# Tuning a nanobody against a ginkbilobin-like protein from Salvia

The starting design was a 120-residue nanobody modelled against the β-strands of an antifungal ginkbilobin-like protein from Salvia.

Target sequence: MGILLMVAESSADTTITQWRCNADEYSANDAYAANVEYIEVMLVSVTPNVGYYYNTQSPADTDICYGLATCSAALTNNDCSDCLSAATASAKEICPFKIGAMVHMVDFALRYENYFFY

Starting nanobody: EVQLVESGGGLVQPGGSLTLSCAASGSISSIDTLAWYRQAPGKKRELVAGIEDDGRTLYMDSVKGRFTISRDNAKNSVYLQMNSLRAEDTAVYYCAAVREVGPLVFIIYWGQGTLVTVSS

The predicted pose of the binder on its target:
């Protein structure tokens, strides 16, 4: 955390420009909780490698979580990944245990929902 | 189109209070979020507080407990009550209206800004 952030002095802007939380919640013990974690991991790891726009869904055919992420084309692959990781952390703080969340920052954004939205 | 007009900025001593107002007009029925941002000299514009169309609010940690955002739908206005002001709150404050037009696609309308100076 501290050393890389202090050295990198990010060129990406992590100012939140918009957010949305679904009004409905899930429990940490729900199958959906694992599907949210899957989506967040995939959005962070895959988006930089597939052209900075990526949508996917959790692999089970029940309690499906749908996810979408974007990064600005100006970001490096590492910046896109680091920024989306920061966005997942923000979503957990702003929308704790919400069945859907969206966090839009200046250079990147992500969203997940329990319904198809893209 | 959405037009936003801020007012209420000024000079205030540390520990003081101000109320910022923002009157919205135009195609406001489609606005999802009203928010206040600020930009201090030499810094990037940052979110301060926001209020969604259903009344849910968000505050950044630097202002929690000191600032309150509210809206008056009859007047199409959003307010920022700022209490316990500190020197680091000195900035130009901007009202923003945000309209979602796609899953991660937004239009942001900005006001012209109102200056808040906190100085002894």
């Amino acid at each position: 955390m501290g050393i890389l952030l202090m050295v990198a002095e990010s060129s990406a802007d992590t100012t939140i420009t918009q957010w949305r939380c679904n009004a409905d919640e899930y429990s940490a013990n729900d199958a959906y909780a694992a599907n949210v974690e899957y989506i967040e991991v995939m959005l962070v790891s895959v988006t930089p490698n597939v052209g900075y726009y990526y949508n996917t869904q959790s692999p089970a055919d029940t309690d499906i979580c749908y996810g979408l992420a974007t990064c600005s084309a100006a970001l490096t692959n590492n910046d896109c990944s680091d920024c989306l990781s920061a966005a997942t952390a923000s979503a957990k703080e702003i929308c704790p245990f919400k069945i859907g969340a969206m966090v839009h920052m200046v250079d990147f954004a992500l969203r997940y929902e329990n319904y198809f939205f893209y | 189109e959405v037009q936003l007009v801020e007012s209420g900025g000024g000079l205030v001593q540390p520990g003081g209070s101000l109320t910022l107002s923002c009157a919205a007009s135009g195609s406001i029925s489609s606005i999802d979020t009203l928010a206040w941002y600020r930009q201090a000299p030499g810094k990037k514009r940052e979110l301060v507080a926001g209020i969604e169309d259903d009344g849910r609010t968000l505050y950044m940690d630097s202002v929690k407990g000191r600032f309150t955002i509210s809206r008056d739908n009859a007047k199409n206005s959003v307010y920022l009550q700022m209490n316990s002001l500190r020197a680091e709150d000195t900035a130009v404050y901007y009202c923003a209206a945000v309209r979602e037009v796609g899953p991660l696609v937004f239009i942001i309308y900005w006001g012209q800004g109102t200056l808040v100076t906190v100085s002894s």

Residues are numbered sequentially along each chain, without an antibody numbering scheme. Nothing here was measured: every structure and every effect on binding is a prediction.

All three binding loops (CDRs) met the target strand running from Thr17 to Arg20. The nanobody's Thr33 hydrogen-bonded to target Gln18, its Leu58 rested on Trp19, and several of its acidic residues paired with Arg20. In CDR3, Leu104 reached a hydrophobic patch around target Leu68, Met102 and Ala109.

## 1. R56G

Arg56 in CDR2 hydrogen-bonded to the backbone of target Cys21. With R56G, predicted binding went up, making this the best design so far.

Gly56 only grazed target Trp19, but the nanobody's Glu52 took over the bond to Cys21 and settled against Arg20. Removing the long arginine may have given it room.

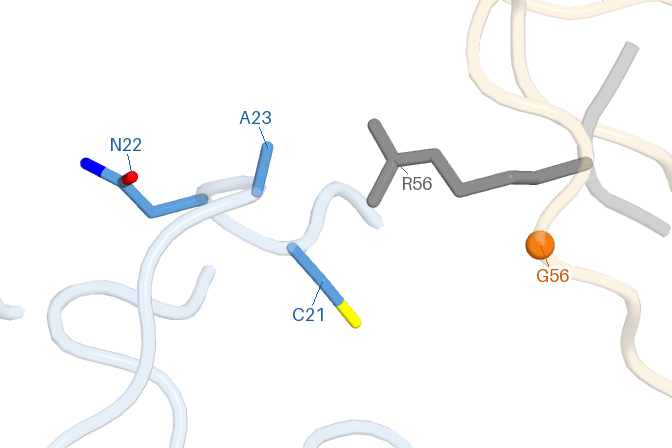
R56G near target Cys21, Asn22 and Ala23, with the old side chain in gray, the new residue in orange and the target's residues in blue. Here and below, any dashes link polar atoms that lie close in one sampled model; the text counts only contacts that most of the models share.

## 2. L104D

Leu104 in CDR3 lay against target Leu68, Thr70, Met102 and Ala109. Our model estimated that L104D sharply diminished binding, so leucine stayed.

No reliable pose emerged. The likely cause was the cost of stripping water from a charged side chain to place it on a mostly nonpolar surface.

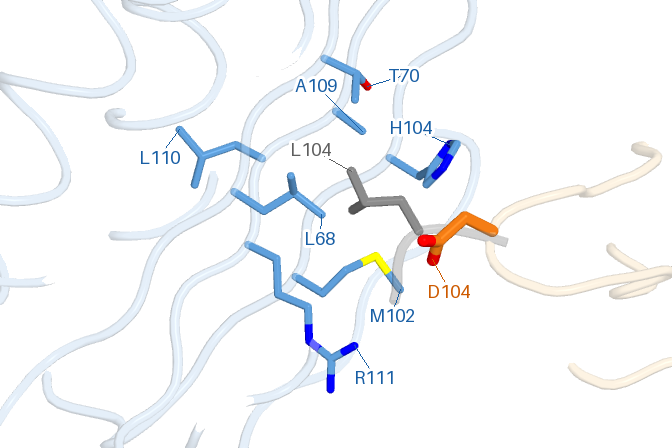
L104D among target Leu68, Thr70, Met102 and Ala109.

## 3. P103Q

Next came P103Q, at a CDR3 proline that touched target Leu68, Phe117 and Tyr118 and hydrogen-bonded through its backbone to Arg111. Predicted binding was greatly diminished, and proline was kept.

The mutant could not be placed with confidence. Proline offers a nonpolar ring and restricts the backbone, so glutamine may have cost both packing and loop shape.

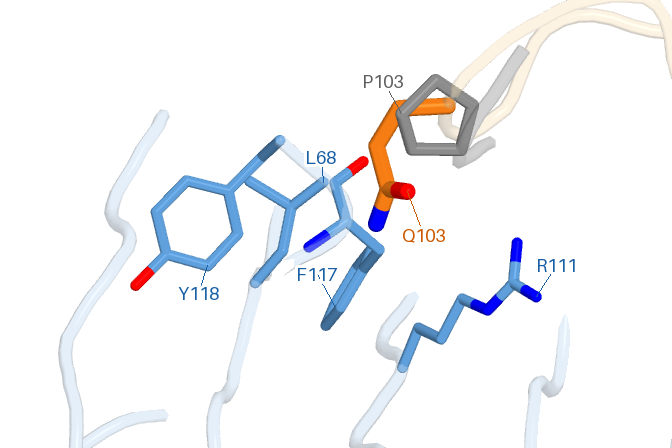
P103Q laid onto the earlier design's pose, beside target Leu68, Arg111, Phe117 and Tyr118.

## 4. E52N and G56S

In CDR2, Glu52 formed a salt bridge with target Arg20 and hydrogen bonds to Trp19 and the Cys21 backbone, while Gly56 skimmed Trp19. Against the best design so far, the computed outcome for E52N with G56S was a gain, and both were carried forward.

Asn52 lay against target Trp19 and hydrogen-bonded to its backbone, while Ser56 made little contact. The nanobody's framework residues Tyr37 and Arg45 gained hydrogen bonds to target Ile16 and Thr15, respectively. The pair may have seated the nanobody better along the strand, though this mutant could not separate their effects.

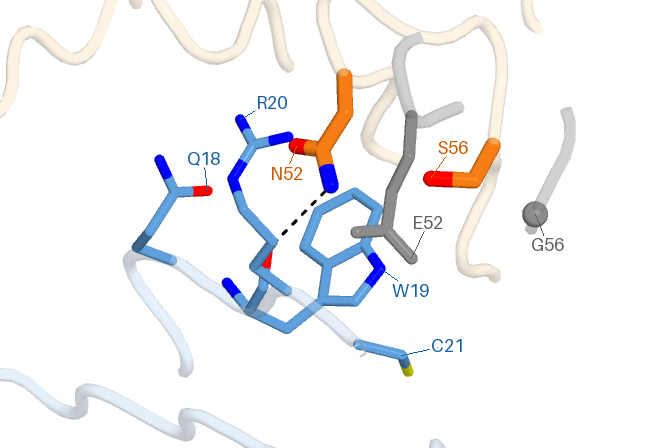
E52N and G56S beside target Gln18, Trp19, Arg20 and Cys21.

## 5. G50V

Gly50 in CDR2 made only glancing contact with target Trp19. With G50V, predicted binding fell steeply, so glycine remained.

There was no dependable pose to inspect. A branched side chain probably did not fit so near the bulky tryptophan: a residue with few contacts can still matter by leaving space.

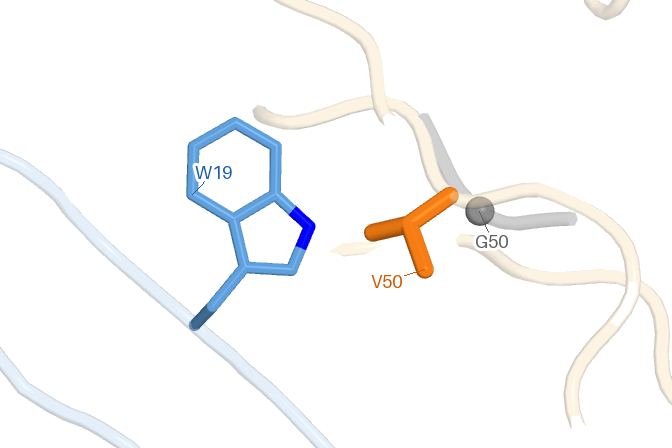
G50V next to target Trp19.

## 6. T33I

Thr33 in CDR1 hydrogen-bonded to target Gln18 and leaned on Trp19. Our model estimated that T33I weakened binding, and it was set aside.

Ile33 touched both target residues but had no hydroxyl to make the hydrogen bond. That loss, the extra bulk, or both could have been responsible.

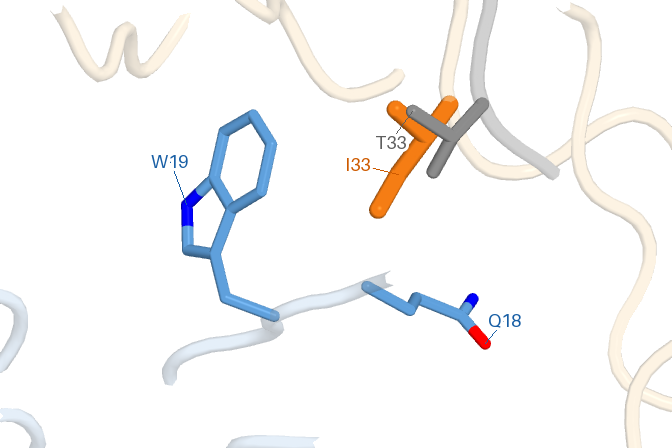
T33I beside target Gln18 and Trp19.

## 7. T33H

T33H replaced the same threonine, at target Gln18 and Trp19, with a polar ring. Modelled binding was diminished, and Thr33 stayed.

His33 contacted both residues and still hydrogen-bonded to Gln18, so the contacts alone did not explain the drop. Together with T33I, this suggested that the position suited a small side chain.

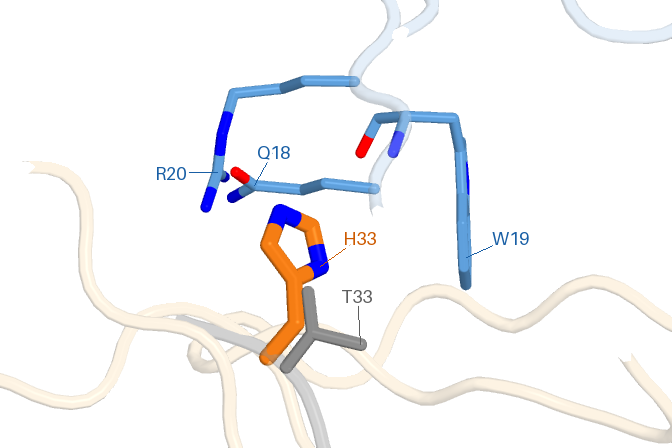
T33H beside target Gln18, Trp19 and Arg20.

## 8. F106L

Phe106 in CDR3 rested on target Gln18, Met102 and His104. The predicted outcome for F106L was a large gain, and the mutant became the best design so far.

Leu106 kept target Gln18 and His104 and traded Met102 for Thr17, while the nanobody's Leu104 gained packing against His104. The smaller, more flexible side chain probably let the loop fit more snugly.

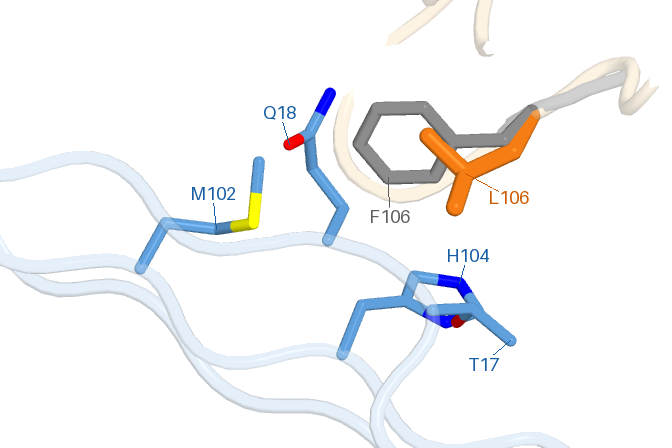
F106L among target Thr17, Gln18, Met102 and His104.

## 9. T57I and V98Q

Thr57 in CDR2 scarcely reached target Trp19, and Val98 in CDR3 sat against Gln18. With T57I and V98Q together, predicted binding dropped sharply, and neither was kept.

Ile57 remained peripheral, Gln98 exchanged the packing on target Gln18 for a hydrogen bond to the Thr17 backbone, and the nanobody's Pro103 lost target Tyr118. The new bond may not have repaid the lost packing, but either mutation could have contributed.

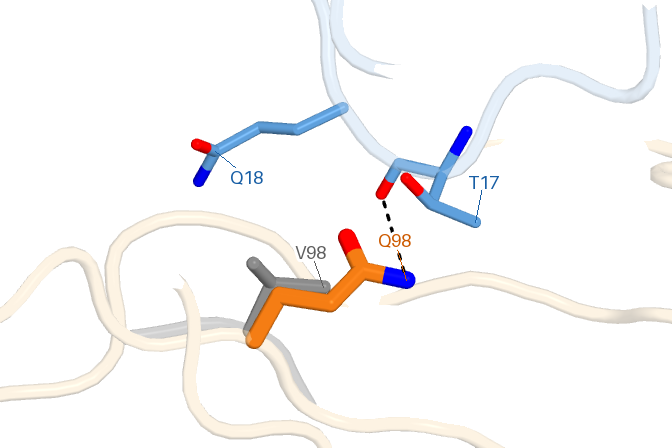
V98Q beside target Thr17 and Gln18.

## 10. V98D

V98D changed only the valine that lay against target Gln18. Our model estimated much weaker binding, so Val98 was retained.

Asp98 still touched Gln18, but the nanobody's Thr33 lost its hydrogen bond to that residue, and its Leu104 and Leu106 lost target Arg111 and Thr17, respectively. A charge here seems to have unsettled the surrounding interface.

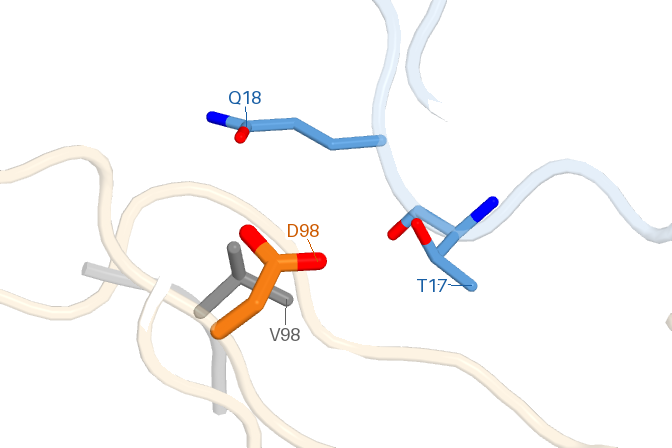
V98D beside target Thr17 and Gln18.

## 11. L58Y

L58Y altered a CDR2 leucine nestled among target Ile16, Trp19 and Ile94. Computed binding was greatly reduced, and leucine stayed.

Tyr58 kept target Trp19 and Ile94 but lost Ile16, and the nanobody's Pro103 parted from target Tyr118. The long, flat ring was probably the wrong shape for this hydrophobic cluster.

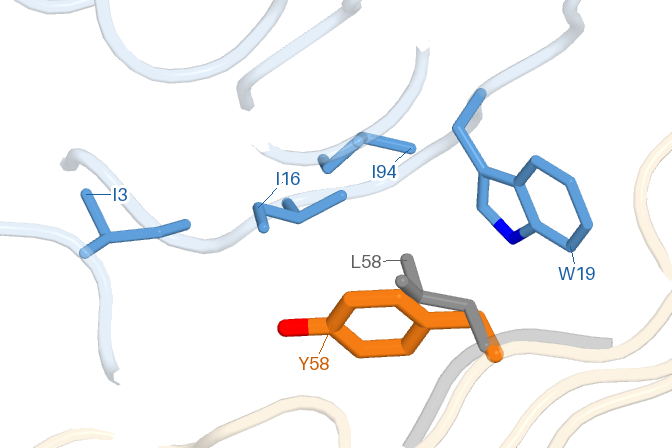
L58Y among target Ile3, Ile16, Trp19 and Ile94.

## 12. L104V and L106N

The nanobody's Leu104 covered the patch around target Leu68, Met102 and Ala109, and its Leu106 touched Thr17, Gln18 and His104. Relative to the best design so far, the predicted outcome for L104V with L106N was a heavy loss, and both leucines remained.

Val104 still reached target Leu68 and Ala109 but lost Met102, among others. Asn106 hydrogen-bonded to target Gln18, while the nanobody's Thr33 stopped doing so. New polar contacts to target Arg20 and Arg111 apparently could not make up for reduced hydrophobic packing, though each mutation's share was unclear.

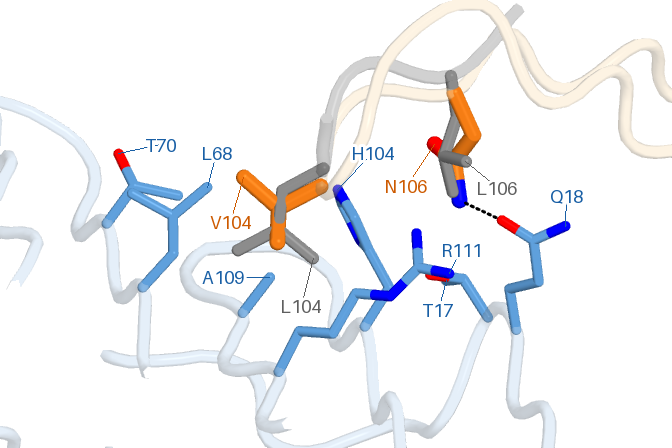
L104V and L106N with target Thr17, Gln18, Leu68, His104 and Ala109.

## 13. T33S and L58V

The nanobody's Thr33 and Leu58 both touched target Trp19, with Thr33 also bonding to Gln18 and Leu58 reaching Ile16 and Ile94. With T33S and L58V, predicted binding went down steeply, and the pair was dropped.

Ser33 kept the hydrogen bond but lost Trp19, and Val58 lost Ile16. In CDR3, Glu100 shifted from target Arg111 toward Gln18 and Arg20. One or both shortened side chains probably left the interface underfilled.

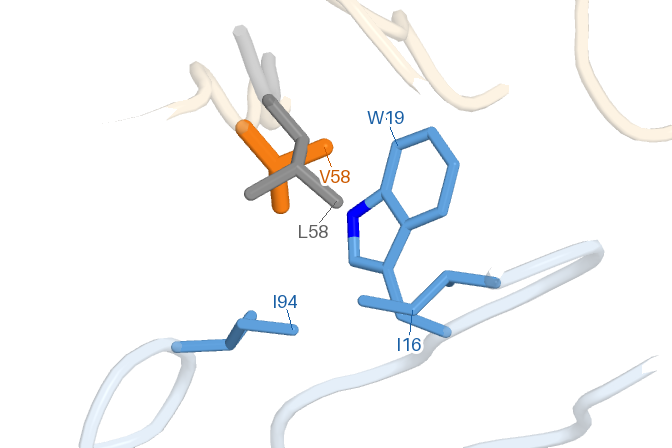
L58V among target Ile16, Trp19 and Ile94.

## 14. D53Y and L106H

Asp53 in CDR2 formed a salt bridge with target Arg20, and Leu106 in CDR3 lay on Thr17, Gln18 and His104. Our model estimated that D53Y with L106H greatly diminished binding, so neither was adopted.

Tyr53 found no stable contact. His106 hydrogen-bonded to target Thr17 and Gln18, while the nanobody's Thr33 lost its bond to Gln18. The missing Asp53 salt bridge, the polar residue at 106, or both may have been costly, even though the nanobody's Glu100 picked up Arg20.

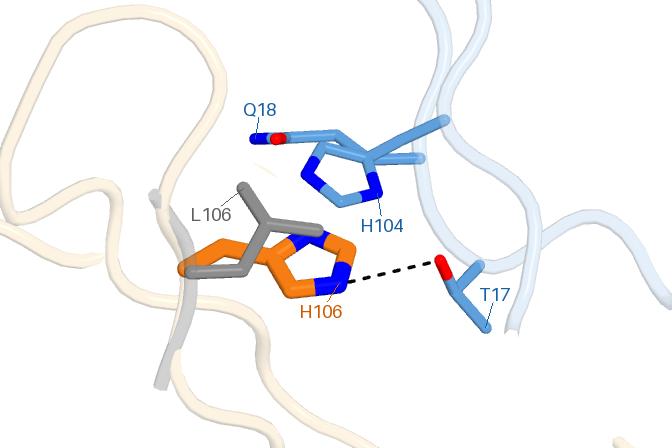
L106H beside target Thr17, Gln18 and His104.

## 15. N52E

N52E restored the starting glutamate where the nanobody's Asn52 touched target Trp19 and bonded to its backbone. Predicted binding was severely weakened, and Asn52 stayed.

The mutant had no trustworthy pose. A short, neutral amide probably suited the target backbone better than a longer, charged side chain. Glutamate had been accommodated earlier, so its effect likely depended on other residues, perhaps the nanobody's Ser56.

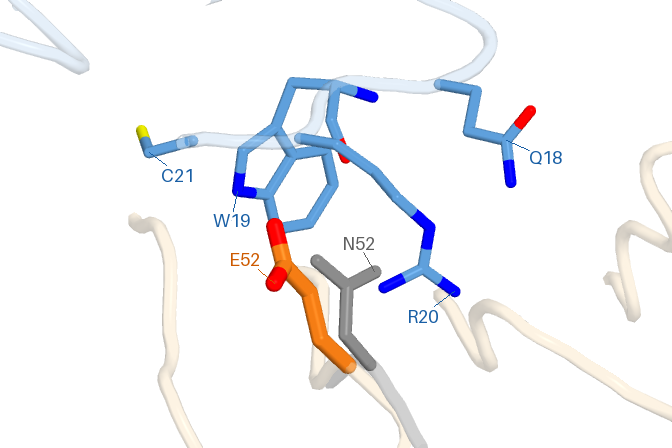
N52E beside target Gln18, Trp19, Arg20 and Cys21.

## 16. D53Y and S56V

In CDR2, Asp53 paired with target Arg20 and Ser56 just brushed Trp19. The computed outcome for D53Y with S56V was a loss, leaving the best design so far unchanged.

Val56 packed against target Trp19 and made a backbone hydrogen bond to it, but Tyr53 had no steady partner, and the nanobody's Thr33 again lost its bond to target Gln18. Both D53Y mutants pointed to a useful role for Asp53, although neither isolated it.

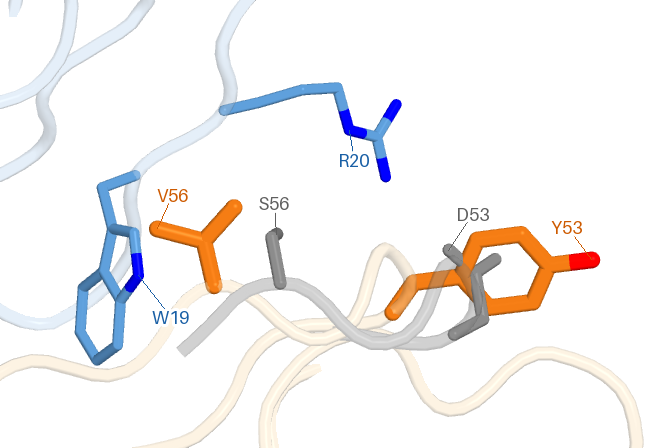
S56V and D53Y beside target Trp19 and Arg20.

## What this target wants from a binder

The best design overall was mutant 8, which differed from the start by E52N, R56S (by way of glycine) and F106L. It had a confidently modelled interface and was predicted to bind far better than the starting nanobody.

Final sequence: EVQLVESGGGLVQPGGSLTLSCAASGSISSIDTLAWYRQAPGKKRELVAGINDDGSTLYMDSVKGRFTISRDNAKNSVYLQMNSLRAEDTAVYYCAAVREVGPLVLIIYWGQGTLVTVSS

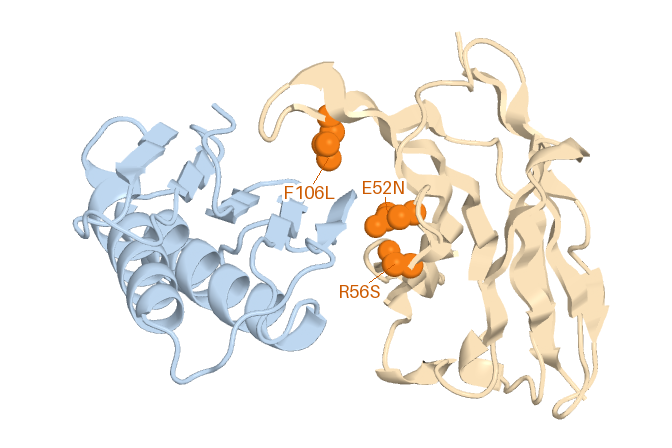
The whole final complex, with the target in pale blue, the nanobody in pale orange and side chains that differ from the start as orange spheres.

The predictions favored three leucines on the binder: Leu104 on the target patch around Leu68, Met102 and Ala109, Leu106 against Thr17, Gln18 and His104, and Leu58 among Ile16, Trp19 and Ile94. In CDR3, they also favored proline at 103 and a nonpolar valine at 98.

Along the target strand from Thr17 to Arg20, they favored compact binder residues: Thr33 bonding to Gln18, Asn52 bonding to the Trp19 backbone, Gly50 apparently leaving room for that tryptophan, and probably Asp53 pairing with Arg20.

They disfavored negative charge at binder positions 98 and 104, glutamate at 52 in the final setting, and added bulk at 33, 50, 58 and 106. Shorter side chains at 33, 58 and 104 and polar ones at 106 also fared poorly, but were tried only in double mutants. Across the series, a close fit appeared to matter more for predicted binding than an extra hydrogen bond.